Biochemist: The target is a putative cysteine synthase from Sinorhizobium fredii, with this sequence: MLHTTVTQLIGQTPVMSIDVPGRNATLVLKIEKNNPGGSMKDRMARSMVIAALQDGRLPPGGTIVESSSGNTGTGLALAALEFGLRFIAVVDHHAAPDKIRMMRALGAEIRYVEGDFREDEVAVVERQRLAAQLGAQLPGALFMNQSDNPANPEGYTGLVDELVAQLPDGIDAFVGCVGTGGSMTGISQRLKRNNPAVRTIAVEPAGSIVFGKPGHPYYQSGTGTPAGDEVGKVLDYGCIDEGVQVTDTQAFETARYIARRKGLLVGGSTGGAIYKALEFIGAGKLTGTVVTTVADGGEKYLGTIFDEEWMAKRRLLDPAIAAQLDGWLFGKARAA

The starting design is a 116-residue minibinder: SPEELFRQAYKYLLMGRFEEALKRLEEVVKENPDHPRALYNIALVHFWQGNTEKSIETFERAIEVDPSNVLYWAWLAYLLYRTGRPEEARKVLEEGLQRFPESERLKELLERLKKE

Co-folded model of the target and the binder:
Amino acid sequence: MLHTTVTQLIGQTPVMSIDVPGRNATLVLKIEKNNPGGSMKDRMARSMVIAALQDGRLPPGGTIVESSSGNTGTGLALAALEFGLRFIAVVDHHAAPDKIRMMRALGAEIRYVEGDFREDEVAVVERQRLAAQLGAQLPGALFMNQSDNPANPEGYTGLVDELVAQLPDGIDAFVGCVGTGGSMTGISQRLKRNNPAVRTIAVEPAGSIVFGKPGHPYYQSGTGTPAGDEVGKVLDYGCIDEGVQVTDTQAFETARYIARRKGLLVGGSTGGAIYKALEFIGAGKLTGTVVTTVADGGEKYLGTIFDEEWMAKRRLLDPAIAAQLDGWLFGKARAA
Amino acid sequence: SPEELFRQAYKYLLMGRFEEALKRLEEVVKENPDHPRALYNIALVHFWQGNTEKSIETFERAIEVDPSNVLYWAWLAYLLYRTGRPEEARKVLEEGLQRFPESERLKELLERLKKE
């Protein structure tokens, strides 16, 4: 199909399967890294901007503001370019340099919160406060507010329609990462509307507070809710059958494993979702068609997850993870 | 019903499925040719699809149907300016400001044009 704009390239992403025949399961990866901004966040960014333009909250030639140092910021920068808007991304010093460079290349204005920050609740709170302040004070500006914006989860209904068309034999489970809750909510609600029996499992980093566990620092980006921040108001706990935690080691070693075994460079949150999906399959808790998303690509993490020294300095390497994954993928269920 | 068609169109818009949204919006206009909200959304979709001349024409129709909505004037002027028609954009803004003399948005757009 011949497209004429970049936002027309959002969605219609391929699926890839990994058969687990000894466990009566197929893991299906929805390849959301293929979106033009490099992540599934392109879908929700377009949705939020369209909603604001359609209902008049955002004037022509206006300014969008968001607290994001990552994939949401890239998606919004792309949408702003296409729809003729300014974009101000509010970030802190934990932002990956290549993600900042990408937003600047797409015309975003970058605003850093003041002060030195650890990964704690103070930096997140200050980013959100400044973004809200800019949205309220600048003429023609609007804080997108992804954590409390119903157009966020609504941006993912098309992803499910694609999955249903791509997998006509049905979907038995969805294993997805939870950050704001937008994709987990939007995908899970739509899947359950199609088939109420579908299992929905939300994966958060160990140290994230989404499911009531104690908060502590973690390295996984673009997912979870750190201590001191609020769980996104868009998250619908009612459409989630189970919430689970994944460690940074489990997530990152799985991303490295998938790169070496399948040639697919996935991000850290994808590694976490794949790890938990395979763990559930290996334990016999999930069978049939199990879907997860490749939310972003590993190309953004070449200096971290895929850098041996970076991983070693942080004590994130664990060769037992690869052996564990081999056992789930290639081992057979023990004879009764 | 026209309400259900509009709701369907909105969901398609958020998915970026502009052709499906247009089909529903055009059904609304078929039943009520002077429906200003449907005309507004049709004009936006034409703009987002790169159909700039149709977008401009549809915003002009939206203004004819409902000249009291300042947003239609702002969009029309913006599109004319962005497509290299600044004299027409200025005329739209000047006429809009006669109707909406307190509109900060129209004033801002006019000031942008003066800097060009």

How does it sit on the target?

Structural biologist: All structures and binding effects here are computed, not measured. The binder's first helix lays L14 against target S47, I50, A51 and E154, while binder R17 forms a salt bridge with target D161. Binder Y10, Y40 and N41 gather around target Q54, and binder W48 rests on target I50, L53 and F83. Binder A74, W75 and Y78 meet a target loop at P60.

Biochemist: The first variant swaps K to E at position 23, K to Q at 30 and Y to F at 78. Neither lysine has a steady target contact; Y78 lies against target P60 and G61 and hydrogen-bonds to the G84 backbone. Is it predicted to bind worse than the start?

Structural biologist: No, they're comparable. F78 cannot make that hydrogen bond but touches all three residues, which suggests the hydroxyl is dispensable. The start remains the current lead.

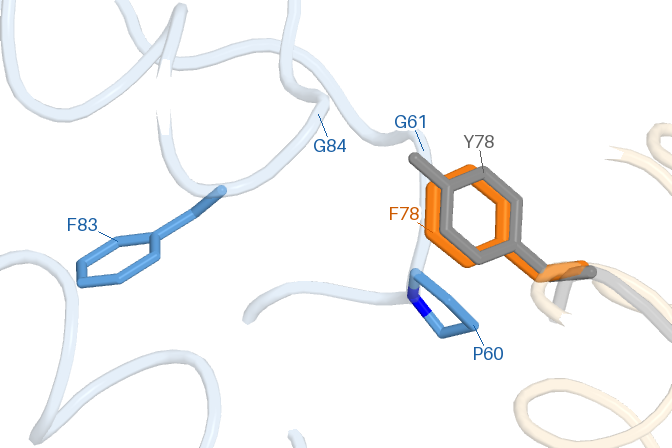
Y to F at binder position 78, with the old side chain gray, the new one orange, and target P60, G61, F83 and G84 blue. These views use one predicted model apiece and draw its polar contacts as dashes; a bond that most other predictions lack is treated as absent in the text.

Biochemist: How does R to Y at position 37, where the arginine has no steady target partner, stack up when paired with Y to F at 78?

Structural biologist: Roughly level with the current lead in predicted binding, so neither is kept. Y37 hydrogen-bonds to target Q54, but binder L14 loses contact with target S47 and I50, perhaps offsetting that.

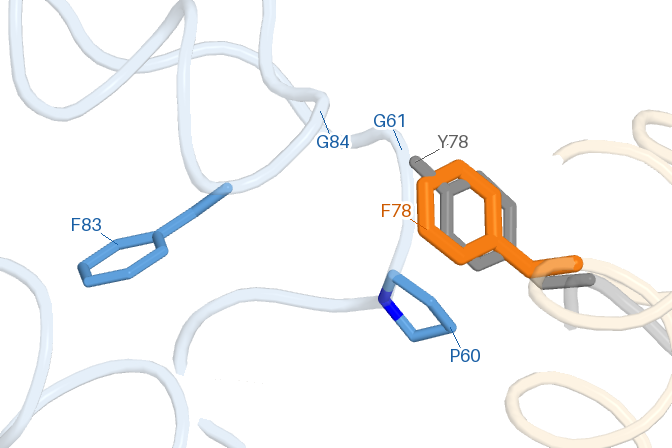
Y to F at position 78, beside target P60, G61, F83 and G84.

Biochemist: Binder L44, in helix 3, only grazes target L53 and Q54. Would you expect L to I at position 44, with Y to F at 78, to loosen the hold?

Structural biologist: Yes, the modelled hold loosens. I44 has no steady target contact. Since F78 has been tolerated, I suspect isoleucine, which branches close to the backbone and may fit this spot poorly.

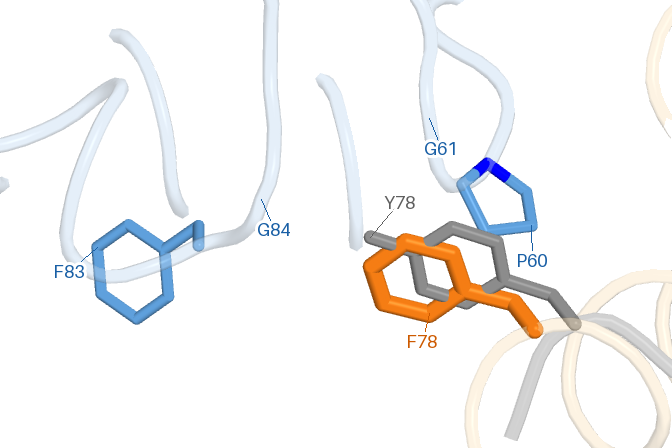
Y to F at position 78, with target P60, G61, F83 and G84.

Biochemist: Take R to E at positions 61 and 90, neither in steady contact with the target, again with Y to F at 78. Positive, negative or null for predicted affinity?

Structural biologist: Null, most likely. The glutamates, in helices 4 and 6, don't engage the target either, which may be why reversing these charges matters so little. The current lead stands.

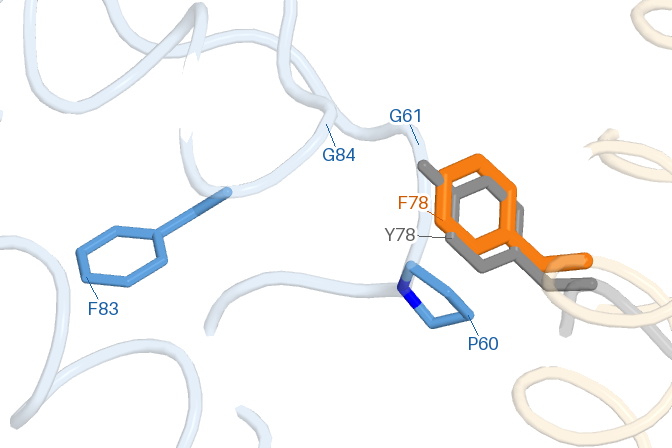
Y to F at position 78, near target P60, G61, F83 and G84.

Biochemist: Binder T58, in helix 4, also lacks a steady target contact. Is T to L at position 58, with Y to F at 78, worse at binding than the current lead?

Structural biologist: No, it's predicted to be slightly better, and both swaps carry forward. L58 finds no target partner, though binder Y40 gains a hydrogen bond to the target Q54 backbone. The swapped residues' own contacts don't explain this small gain.

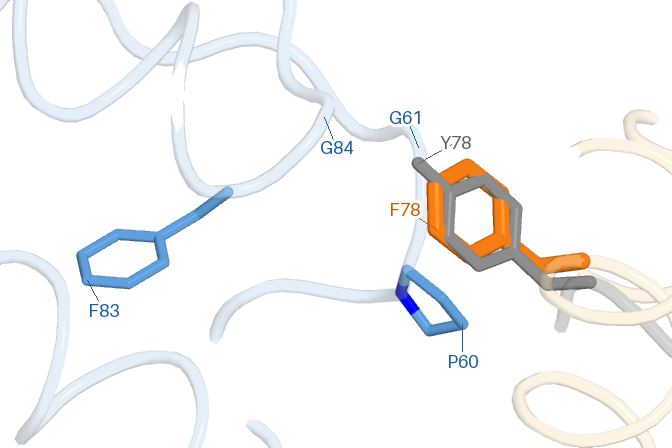
Y to F at position 78, alongside target P60, G61, F83 and G84.

Biochemist: How does R to K at position 37, with L back to T at 58, compare with the current lead? Neither outgoing residue steadily touches the target.

Structural biologist: About level in the prediction, so the lead stays. Neither replacement engages the target, and the result suggests that L58 contributes little.

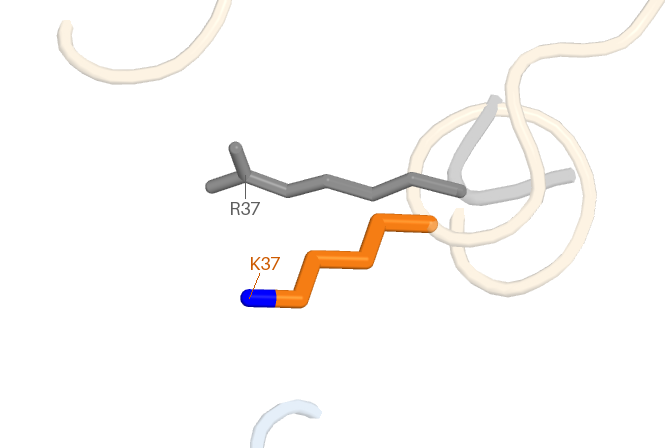
R to K at position 37, with no target residue close enough to draw.

Biochemist: Binder L71, in helix 5, rests on target G56. Would L to V at position 71, with L to T at 58, loosen the hold?

Structural biologist: Yes, it's expected to loosen. V71 only brushes G56, and binder Y40 loses its bond to the target Q54 backbone. Valine may be too short to cover the glycine, though the swap isn't tested alone.

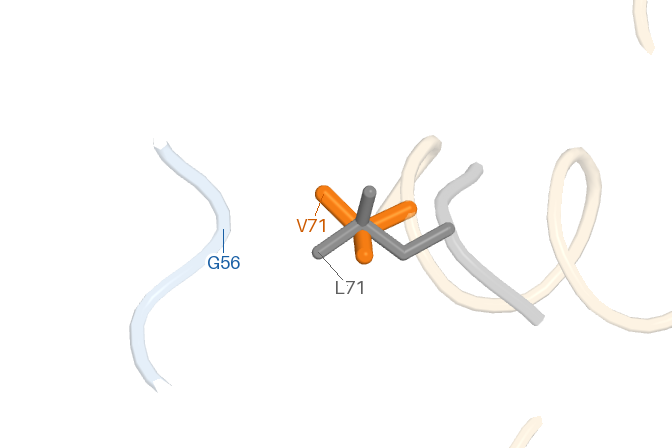
L to V at position 71, near target G56.

Biochemist: Back to binder L44 and its light touch on target L53 and Q54. How would you rate L to F at position 44, with L to T at 58?

Structural biologist: Most likely negative for predicted affinity. F44 does press against both target residues, so more contact isn't necessarily better. The ring may crowd its neighbours around Q54.

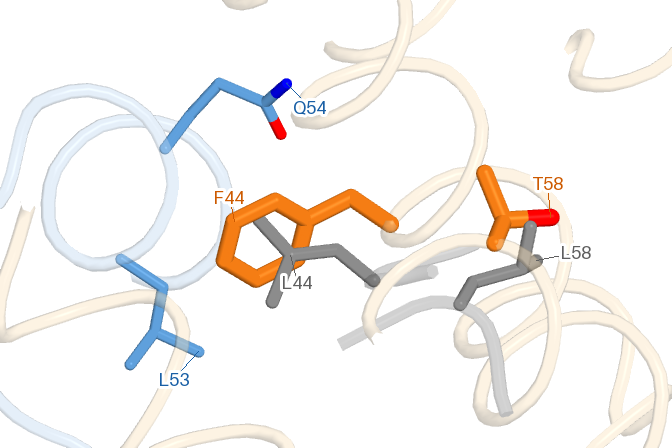
L to F at position 44 and L to T at 58, with target L53 and Q54.

Biochemist: Binder N41, in helix 3, hydrogen-bonds to target Q54. Does N to D at position 41, with L to T at 58, bind worse than the current lead?

Structural biologist: No, it's predicted to bind better. D41 keeps the bond, and a charged carboxylate may accept it more strongly from the glutamine amide. That is an inference, since two positions change. The current lead is now the starting sequence with D41 and F78.

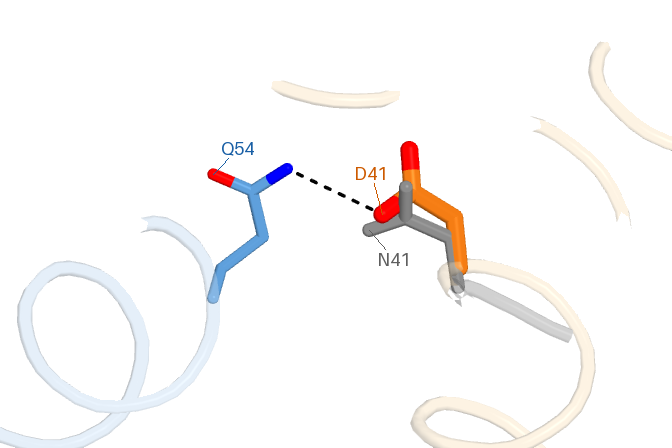
N to D at position 41, beside target Q54.

Biochemist: Binder Y10, in helix 1, leans on that same Q54. How does Y to W at position 10, with D back to N at 41, stack up?

Structural biologist: Far behind the current lead in computed binding. Both replacements still contact Q54, but binder F47 loses its contact with target F83. Giving up D41 probably costs something, and the size of the drop suggests the bulky indole also fits poorly.

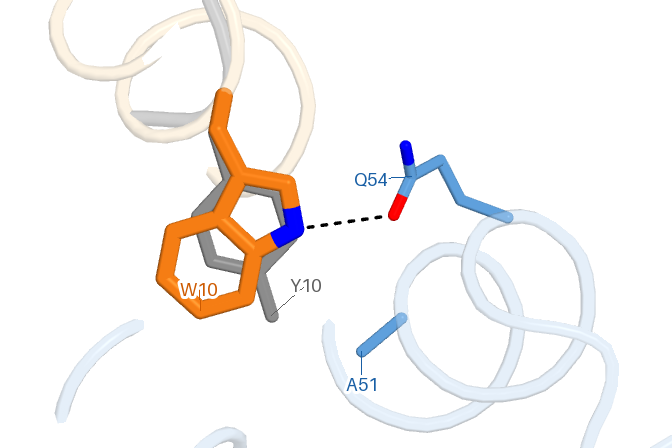
Y to W at position 10, with target A51 and Q54.

Biochemist: Binder R82, in helix 5, just reaches target E82 and G84. Would you expect R to Q at position 82, with D to N at 41, to weaken the hold?

Structural biologist: Yes, the predicted hold weakens. Binder Q82 has no steady target contact, while N41 still bonds to target Q54. Losing a positive charge near target E82 might hurt, but the reversal at 41 could account for the result.

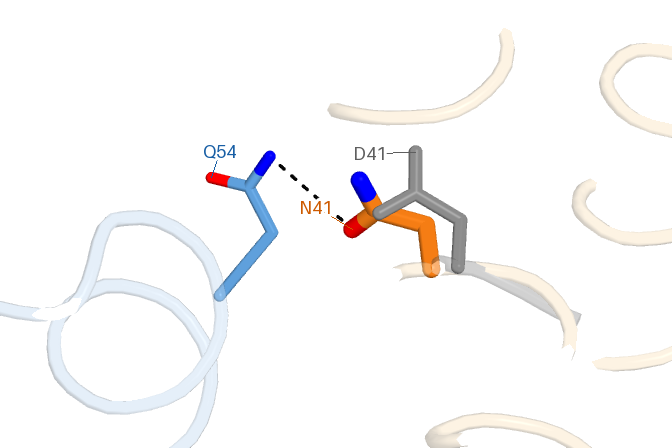
D to N at position 41, beside target Q54.

Biochemist: Binder L13, in helix 1, skims target I50 and Q54. Rate L to M at position 13, on its own.

Structural biologist: Positive for predicted affinity, most likely, and M13 joins the current lead. It touches the same residues just as lightly, so the contacts don't explain the gain. Its flexible, unbranched chain may settle more easily there.

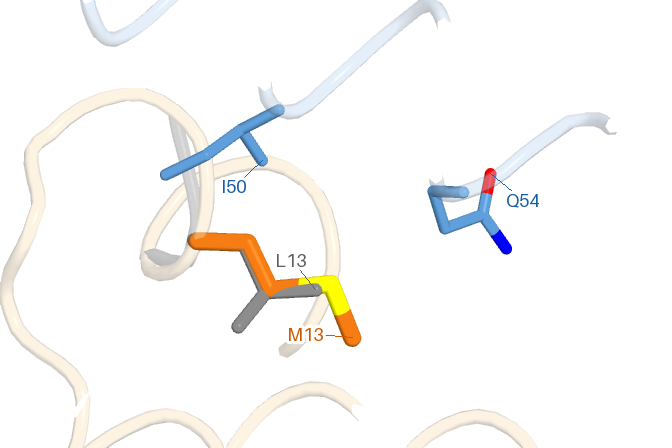
L to M at position 13, near target I50 and Q54.

Biochemist: Binder A74, in helix 5, sits against target P60. Is A to V at position 74, with M back to L at 13 and D to N at 41, worse than the current lead?

Structural biologist: Yes, it's predicted to be worse. V74 still meets P60, and L13 lies against target I50 and Q54, but binder F47 leaves target F83. With two swaps from earlier gains undone, valine's own effect is unclear.

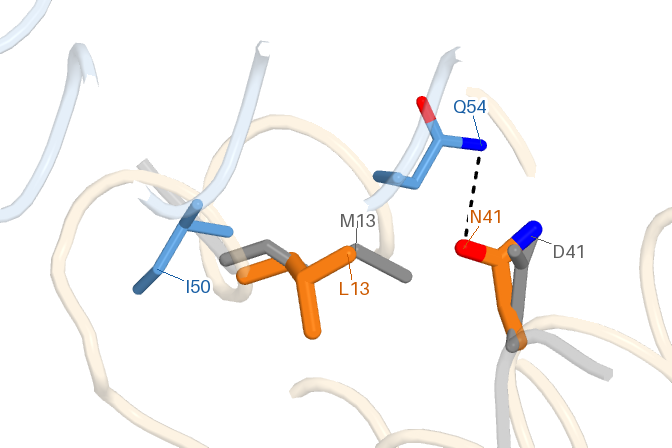
M to L at position 13 and D to N at 41, with target I50 and Q54.

Biochemist: Binder L14 nestles among target S47, I50, A51 and E154. Where does L to Y at position 14 stand, again with M to L at 13 and D to N at 41?

Structural biologist: Behind the current lead in modelled binding. Y14 keeps target I50 and A51 and hydrogen-bonds to Q54, but gives up S47 and E154. The ring may suit this patch less well, although the two reversals could explain the loss.

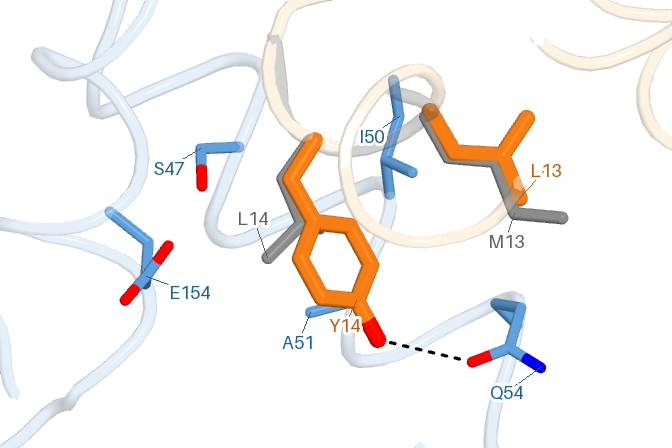
L to Y at position 14 and M to L at 13, with target S47, I50, A51, Q54 and E154.

Biochemist: Consider W to F at position 48, T to D at 52 and F to W at 78. W48 covers target I50, L53 and F83, T52 has no steady partner, and F78 covers target P60, G61 and G84. Would the hold loosen?

Structural biologist: No, it's predicted to tighten, and all three enter the current lead. Both new rings keep the same partners, D52 makes no steady contact, and binder M13 now settles on target Q54. A smaller ring may suit the hydrophobic patch and a broader one the exposed backbone at the glycines, but no single swap can take the credit.

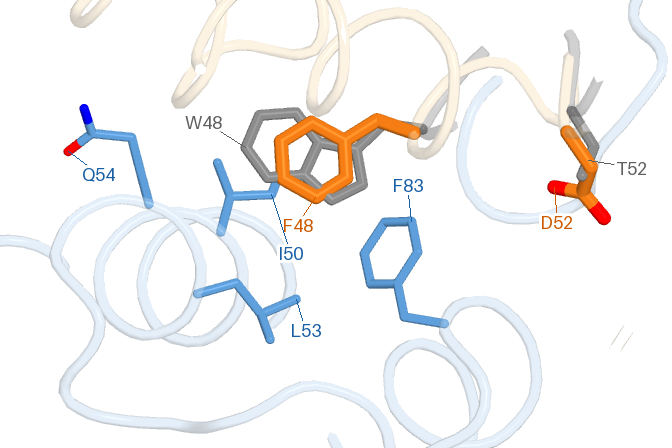
W to F at position 48 and T to D at 52, with target I50, L53, Q54 and F83.

Biochemist: In this lead, binder L44 rests against target Q54. Is L to N at position 44 positive, negative or null?

Structural biologist: Most likely slightly negative for predicted affinity. N44 only grazes target L53 and Q54. Taken with the isoleucine and phenylalanine variants, this suggests that leucine's particular size and shape matter here.

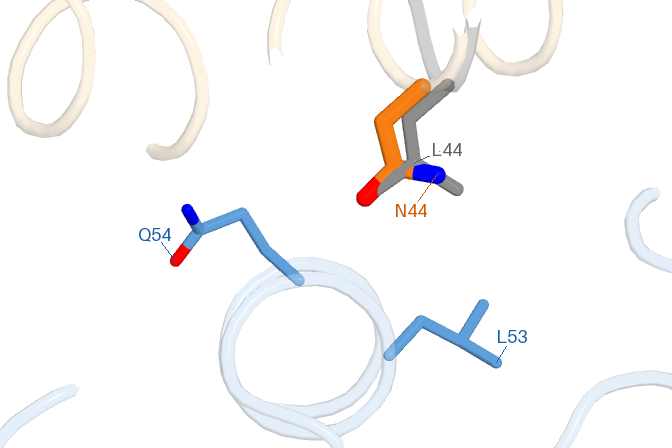
L to N at position 44, near target L53 and Q54.

Biochemist: Binder K11 forms a salt bridge with target E154, and L14 touches target S47, I50, A51 and E154. Is K to R at position 11, with L to T at 14, worse at binding?

Structural biologist: No, the predictions are comparable, and the lead stays. R11 keeps the salt bridge and also lies against E154, while T14 retains only S47. The arginine may make up for the smaller threonine, but their effects aren't separated.

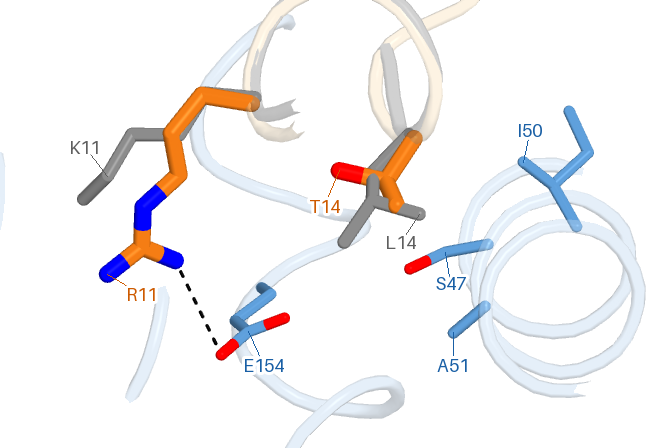
L to T at position 14 and K to R at 11, with target S47, I50, A51 and E154.

Biochemist: Which design comes out best overall?

Structural biologist: The one carrying L to M at position 13, N to D at 41, W to F at 48, T to D at 52 and Y to W at 78. It is predicted to bind far better than the start, with a confidently modelled interface. Its sequence is: SPEELFRQAYKYMLMGRFEEALKRLEEVVKENPDHPRALYDIALVHFFQGNDEKSIETFERAIEVDPSNVLYWAWLAWLLYRTGRPEEARKVLEEGLQRFPESERLKELLERLKKE

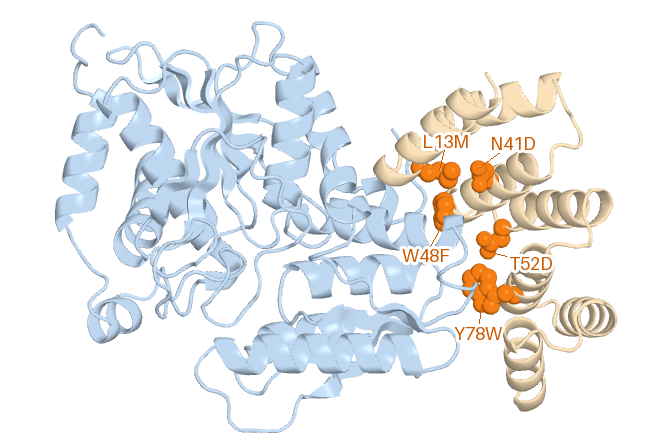
The whole final complex, with the target pale blue, the binder pale orange and side chains that differ from the start as orange spheres.

Biochemist: So what does this target want from a binder?

Structural biologist: The predictions favor surrounding target Q54 with binder Y10, a flexible M13, Y40, L44 and a hydrogen-bond acceptor at 41, apparently best as aspartate. They favor aromatic rings, binder F47 and F48, on the hydrophobic patch of target I50, L53 and F83, with binder A74, W75 and W78 around target P60. Binder L14 covers target I50 and A51, while positive side chains at 11 and 17 pair with target E154 and D161.

They argue against replacing binder L44 and, less certainly because other swaps come along, against tryptophan at 10 or valine at 71. Charge changes away from the interface do little for predicted binding, and an added contact is no guarantee of a gain.